User: What is the target?

Reply: Cas2 from Alcaligenaceae, a CRISPR-associated protein, possibly just one domain of it. The binder is a 94-residue minibinder.

User: These are the sequences.

Target: MAVTFFLAFELCSGNAEKHLALYDELDRLGAQRALRSFWWVKLEDFTSTTFRTYIKQFLDEQDRVFIIKNGGWAAFRPETNPLDN

Starting binder: SIRTDEDLDRLAARVAGKYPSKVMRSFTTNLRYTFERLGGGSAAVLPSLADLADSLVADLQDPNAITKDPDDDPADRPKDRARAAELARRLRAA

Computed backbone of the complex, before any changes:
Amino acid sequence: MAVTFFLAFELCSGNAEKHLALYDELDRLGAQRALRSFWWVKLEDFTSTTFRTYIKQFLDEQDRVFIIKNGGWAAFRPETNPLDN
Amino acid sequence: SIRTDEDLDRLAARVAGKYPSKVMRSFTTNLRYTFERLGGGSAAVLPSLADLADSLVADLQDPNAITKDPDDDPADRPKDRARAAELARRLRAA
Repeated sequence: MAVTFFLAFELCSGNAEKHLALYDELDRLGAQRALRSFWWVKLEDFTSTTFRTYIKQFLDEQDRVFIIKNGGWAAFRPETNPLDN
Repeated sequence: SIRTDEDLDRLAARVAGKYPSKVMRSFTTNLRYTFERLGGGSAAVLPSLADLADSLVADLQDPNAITKDPDDDPADRPKDRARAAELARRLRAA
């Protein structure tokens, strides 16, 4: 069963190569941008911990990420809607 | 040797044991996704998979890695760290 995850990140390191790789991987996973640095993705067989570990491959020590497994949310005028398939 | 998704799954299952935590079961998905992203099919990617397993070991004991998820039971973390470390060791030896 697929679960929706939300990601918020701050890319503080200036490592453009890693950050482009992050965006490429998010696109490959089918993730979509809801806000500038707030994305959502539907994944099977991840936990919040293992998804954080997966995303950290594309981050440097200065970068930050917050991952939320969907338990309830609300948005106003998001760029994409996680309820759409 | 580890050449296919099935080889990787077999190794991961062997390390995870009979009743793995949800974190350890989920981590096999991390390994598969990374294996496929790197092109798969060769031993050349195994050091990167081992690095990913070491990253999980570090994450599970990092005070800056804060988690609140019913699928991540803190009681499992010592065993999960040991299993992730063993997995890293086997991936480098394979």

Where is the site?

Reply: It centres on the target's D45 to F58, a loop and a helix, with E25, R28, L29 and K69 alongside. All structures and binding effects here are computed predictions, not measurements.

User: Does the S26T/N30F mutant weaken or strengthen the binder's association with the target?

Reply: It weakens it greatly in the prediction, leaving no reliable pose. On binder helix 2, S26 hydrogen-bonds to the target's D45 and T47 backbone and to T50, while N30 bonds to the T50 backbone. Threonine may crowd that spot, and phenylalanine's ring cannot replace asparagine's bond.

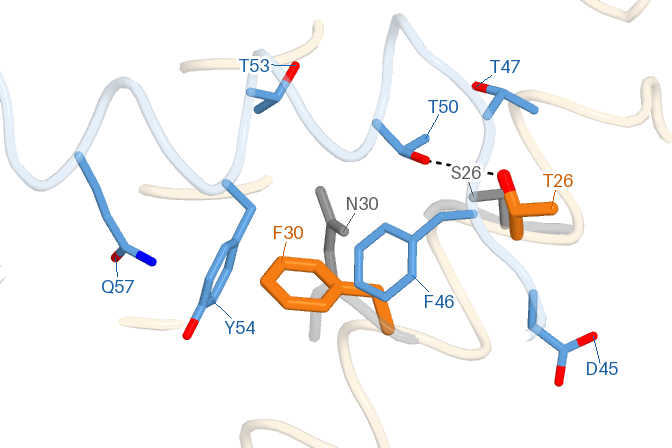
S26T/N30F near target D45, F46, T47, T50 and Y54, with old side chains gray, new ones orange and target residues blue. Only one of the repeated predictions is pictured each time, with dashes for its possible hydrogen bonds; the text follows the consensus of the predictions, so the two can differ.

User: Does F27I/D69T strengthen or weaken the complex?

Reply: It is predicted to weaken it sharply, with no dependable placement. Binder F27 only grazes the target, but D69, in a binder loop, bonds to target S48 and forms a salt bridge with target K69. Losing that charge is a plausible cause, though untested alone.

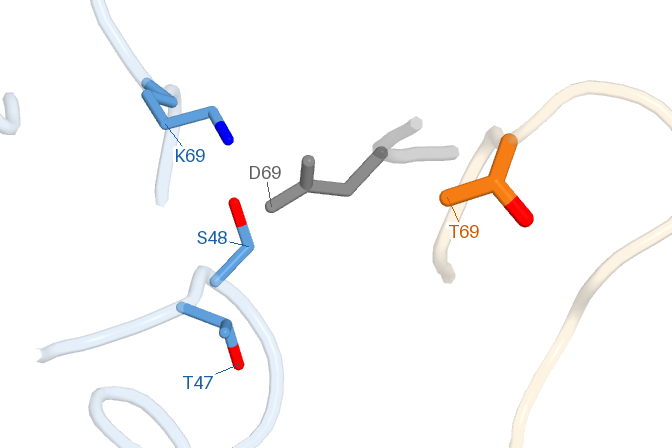
D69T laid onto the earlier design's pose, beside target T47, S48 and K69.

User: True or false: R10S/I66P would cost the binder some binding.

Reply: False; predicted binding improves greatly, making this the best design so far. Binder position 10, in helix 1, has no lasting target contact either way. Loop residue 66 keeps its backbone bond to target R52, and A65 adds one. Binder D59 gives up its R52 salt bridge but bonds to target T53 and packs against K56. Proline may stiffen the loop helpfully, though neither mutation is isolated.

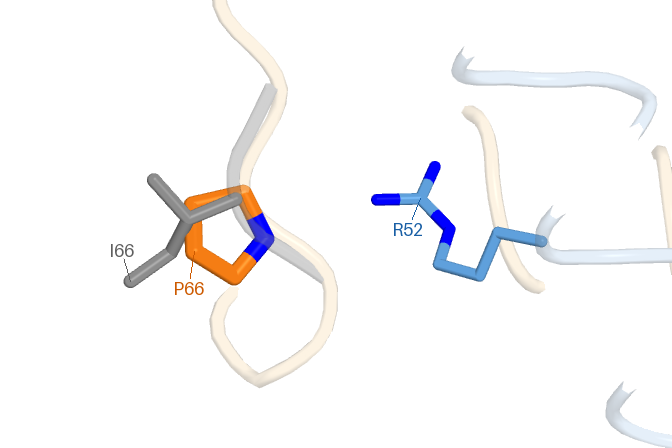
I66P beside target R52.

User: Suppose someone swapped in S26A/T34I. Would that be an upgrade for binding?

Reply: No, a large predicted downgrade, with no trustworthy pose. Both mutations remove a hydroxyl from binder helix 2: the one S26 offers to the target's D45, T47 and T50, and the one T34 offers to Q57. Small size alone may not suffice at 26.

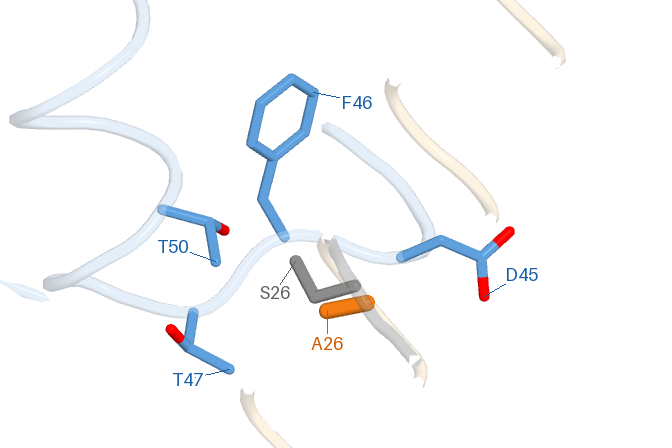
S26A facing target D45, F46, T47 and T50.

User: Does R37I/D59N weaken or strengthen the association?

Reply: The prediction is much weaker, and the binder's position becomes uncertain. Binder R37, on helix 2, bonds to target Q57 and lies against F58; isoleucine is shorter and nonpolar. D59, on helix 3, pairs with target K56, and asparagine keeps its shape without its charge. Either loss could matter.

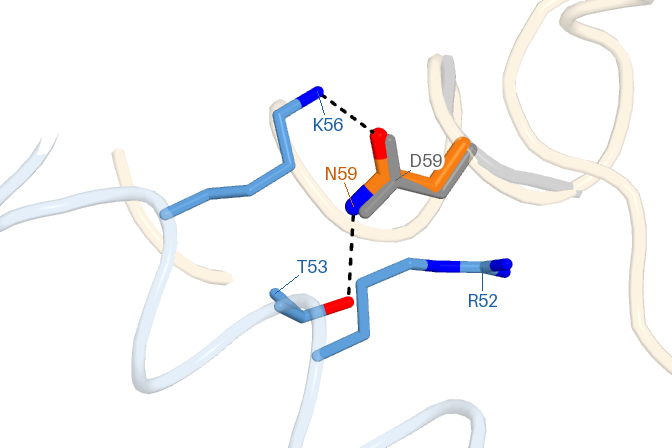
D59N near target R52, T53 and K56.

User: Does F27S/R37T/D59F strengthen or weaken the complex?

Reply: It weakens the modelled complex severely, and no clear pose emerges. The binder again loses arginine's reach toward target Q57 and aspartate's charge opposite K56. F27 only brushes target T50, though shrinking it might disturb the binder's own packing.

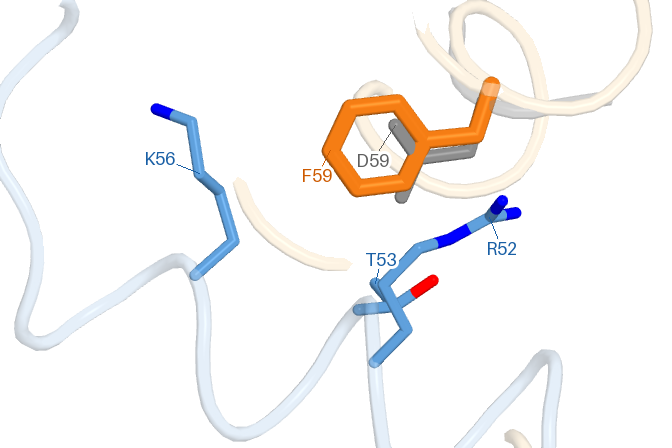
D59F near target R52, T53 and K56.

User: True or false: Y33H/D71E would cost some binding.

Reply: True, predicted binding is lost. Binder Y33, on helix 2, rests against the target's L29, F46 and Y54. Histidine bonds to target R28 but lets go of L29. In the binder loop, E71 preserves aspartate's T47 contact and K69 salt bridge, so the smaller, more polar ring in a hydrophobic patch is the likelier cause.

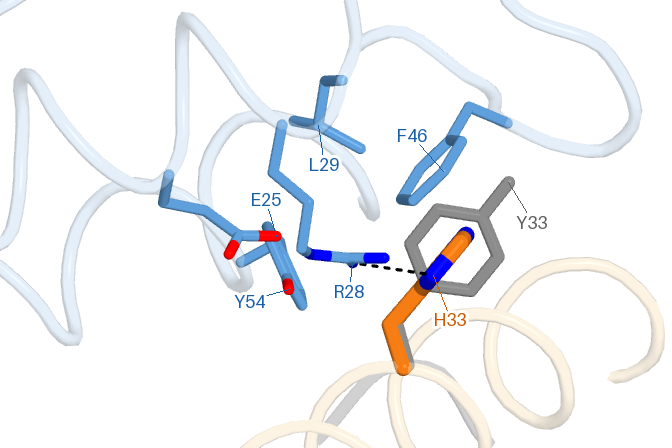
Y33H among target E25, R28, L29, F46 and Y54.

User: Would swapping in L56F/A65L be an upgrade?

Reply: Yes, a predicted upgrade, and now the best design so far. Binder loop residue 65 trades its backbone bond to target R52 for packing against it, which suits leucine because arginine has a long aliphatic stem. Position 56, on helix 3, touches only lightly before and after. Elsewhere, binder Y33, R37 and D69 gain contacts with target R28, E25 and T47, respectively, while some others fade, so the credit cannot be assigned.

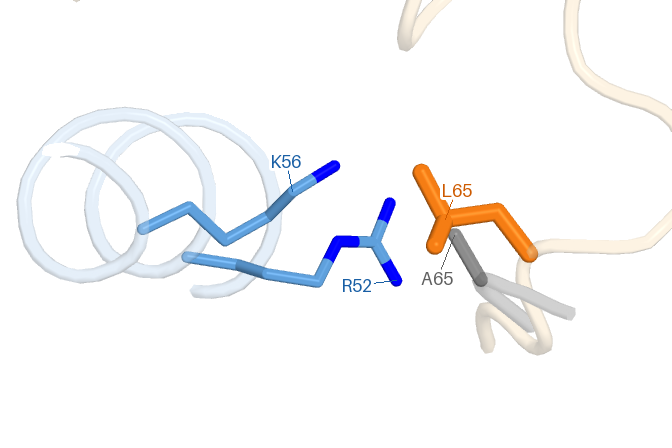
A65L beside target R52 and K56.

User: Does the S26N/P66W mutant weaken or strengthen the association?

Reply: It weakens it greatly, by prediction. Binder N26 sits against target D45, F46 and T47 but makes none of serine's hydrogen bonds. W66 keeps the backbone bond to target R52, yet nearby binder D69 loses its bonds to T47 and T49. Asparagine may fit poorly, and removing proline may loosen the loop.

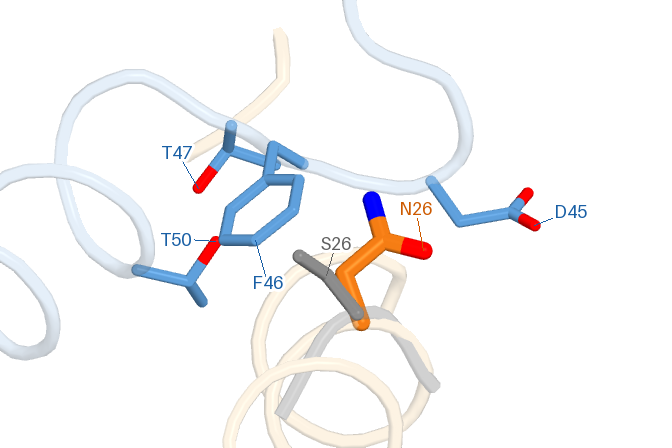
S26N facing target D45, F46, T47 and T50.

User: Does R37N/L65T strengthen or weaken the complex?

Reply: It is expected to weaken it substantially. Binder R37 spans the target's E25, Q57 and F58, whereas the shorter asparagine merely skims E25 and R28. T65 regains a backbone bond to target R52 but loses leucine's packing. Both positions seem to benefit from reach.

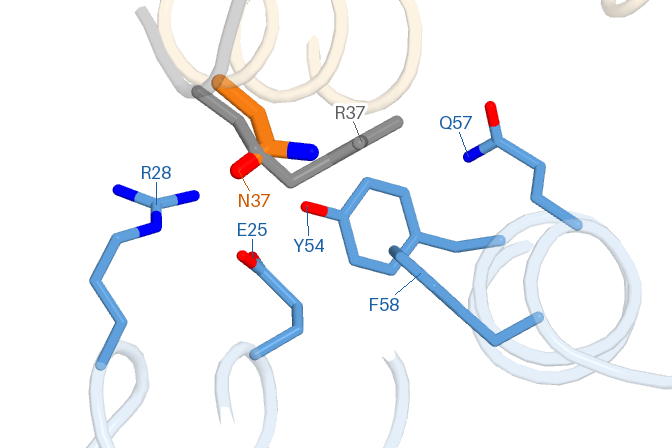
R37N near target E25, R28, Y54, Q57 and F58.

User: True or false: Y33F/T34R/F56V would cost some binding.

Reply: True, and the predicted loss is large. Binder F33 holds target F46 and Y54 but loses L29 and the backbone bond to R28. R34 fails to reproduce threonine's bond to target Q57, and binder R37 loses its Q57 bond too, perhaps disturbed by a second arginine one turn away. V56 has little contact, like the phenylalanine it replaces.

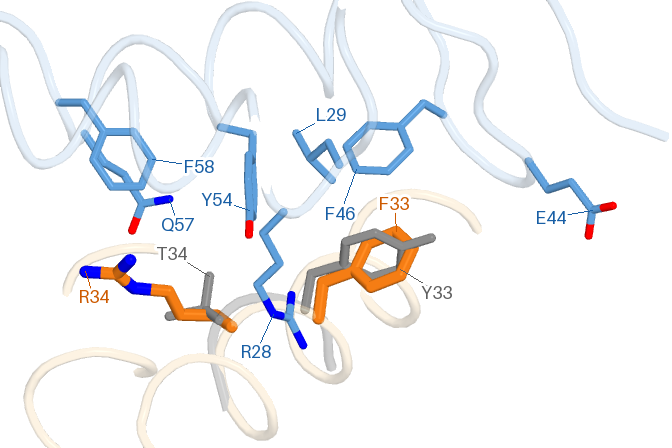
Y33F/T34R near target R28, L29, F46, Y54, Q57 and F58.

User: Suppose someone swapped in D5L/V23I/L52E. An upgrade?

Reply: Yes, the prediction improves, and this becomes the best design so far. On binder helix 3, leucine 52 leans on target Q57, whereas glutamate hydrogen-bonds to it, a natural match for an amide. Binder position 5 has no stable target contact, and 23 remains marginal. Binder N30 also gains packing with target F46, and F56 with T50, while S26 loses touch with F46. The new bond may help, but it is not tested separately.

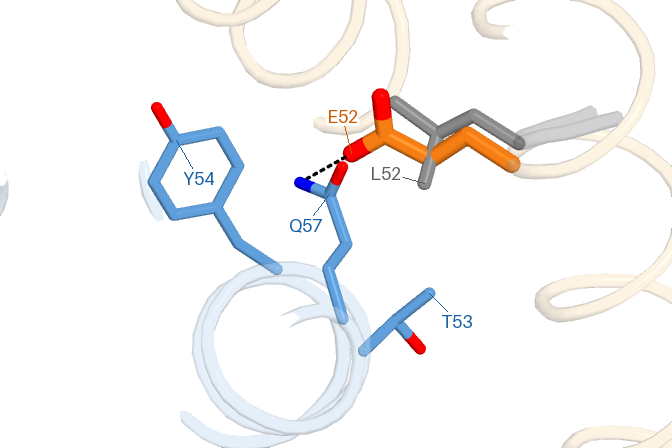
L52E beside target T53, Y54 and Q57.

User: Does F27K/E36D/L65V weaken or strengthen the association?

Reply: It weakens it heavily in the prediction, with no convincing pose. Binder F27 and E36 hardly meet the target, so their contacts explain little. Valine may be too short to cover target R52 as L65 does, and lysine at 27 could unsettle the binder's fold.

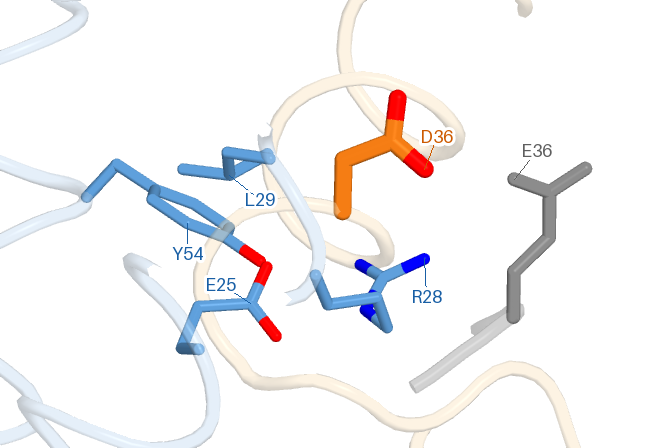
E36D laid onto the earlier design's pose, near target E25, R28, L29 and Y54.

User: Does S26M/Y33F/E52K strengthen or weaken the complex?

Reply: The computed complex is far weaker, and its arrangement is unreliable. In the binder, methionine replaces S26's hydroxyl with a long nonpolar chain, Y33 loses its hydroxyl, and lysine reverses the charge of the residue bonding to target Q57. Every replacement of S26 tried fares badly, though always alongside other mutations.

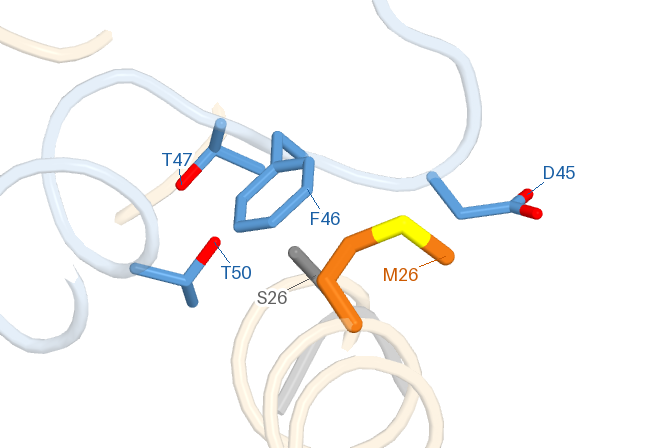
S26M facing target D45, F46, T47 and T50.

User: True or false: Y33F/R37K would cost some binding.

Reply: True, predicted binding falls. Here binder F33 keeps all of tyrosine's contacts. K37 still touches target F58 but loses E25 and the Q57 bond. That suggests positive charge alone is insufficient, and that arginine's broad, hydrogen-bonding tip matters.

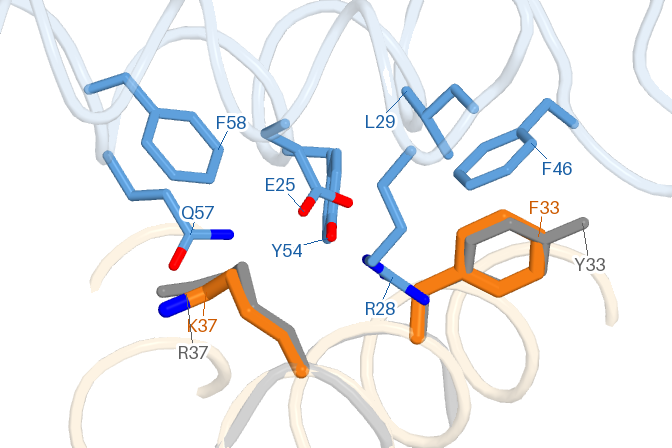
Y33F/R37K among target E25, R28, L29, F46, Y54, Q57 and F58.

User: Would T34Y/E52L/D59Q be an upgrade?

Reply: No, a steep predicted downgrade, without a credible pose. The binder loses E52's bond to target Q57 and D59's charge opposite K56, and puts a bulky ring at the lightly touching position 34. Leucine 52 is tolerated in earlier designs, so suspicion falls more on the other mutations.

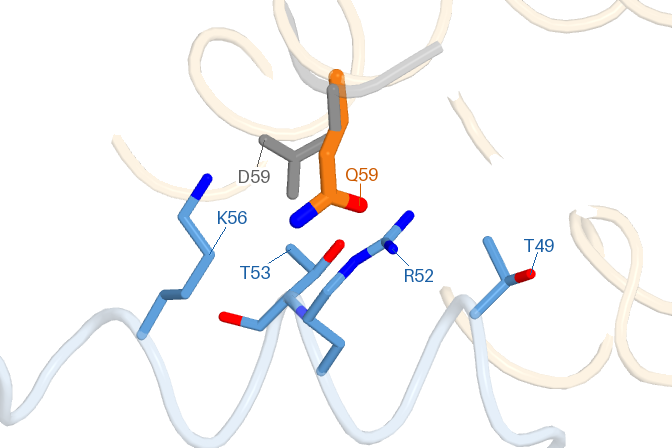
D59Q laid onto the earlier design's pose, near target T49, R52, T53 and K56.

User: Which design is best overall?

Reply: The one carrying D5L/R10S/V23I/L52E/L56F/A65L/I66P. It is predicted to bind far better than the start, with a confidently modelled interface.

Final binder: SIRTLEDLDSLAARVAGKYPSKIMRSFTTNLRYTFERLGGGSAAVLPSLADEADSFVADLQDPNLPTKDPDDDPADRPKDRARAAELARRLRAA

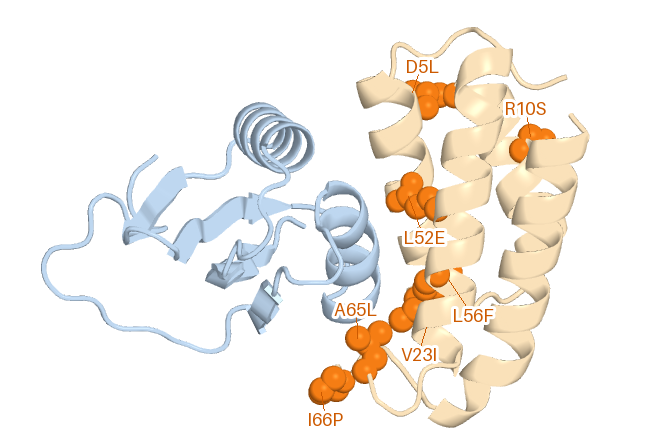
The final complex, with the target pale blue, the binder pale orange and side chains that differ from the start as orange spheres.

User: What does this target want from a binder?

Reply: Since mutations come in groups, single-position preferences are inferences. On binder helix 2, the predictions favor serine at 26 and asparagine at 30 for hydrogen bonds around target D45, T47 and T50. They favor tyrosine at 33 against L29, F46 and Y54, and arginine at 37 reaching E25, Q57 and F58.

On helix 3, they favor glutamate at 52 for target Q57, phenylalanine at 56 against T50, and aspartate at 59 for T53 and K56. In the binder loop, they favor leucine at 65 and proline at 66 beside target R52, with D69, D71 and D72 engaging target T47 to T49 and K69.

They argue against enlarging binder S26 or removing its hydroxyl, shortening R37 or L65, putting histidine at 33, adding bulk at 34, and neutralizing D59 or D69.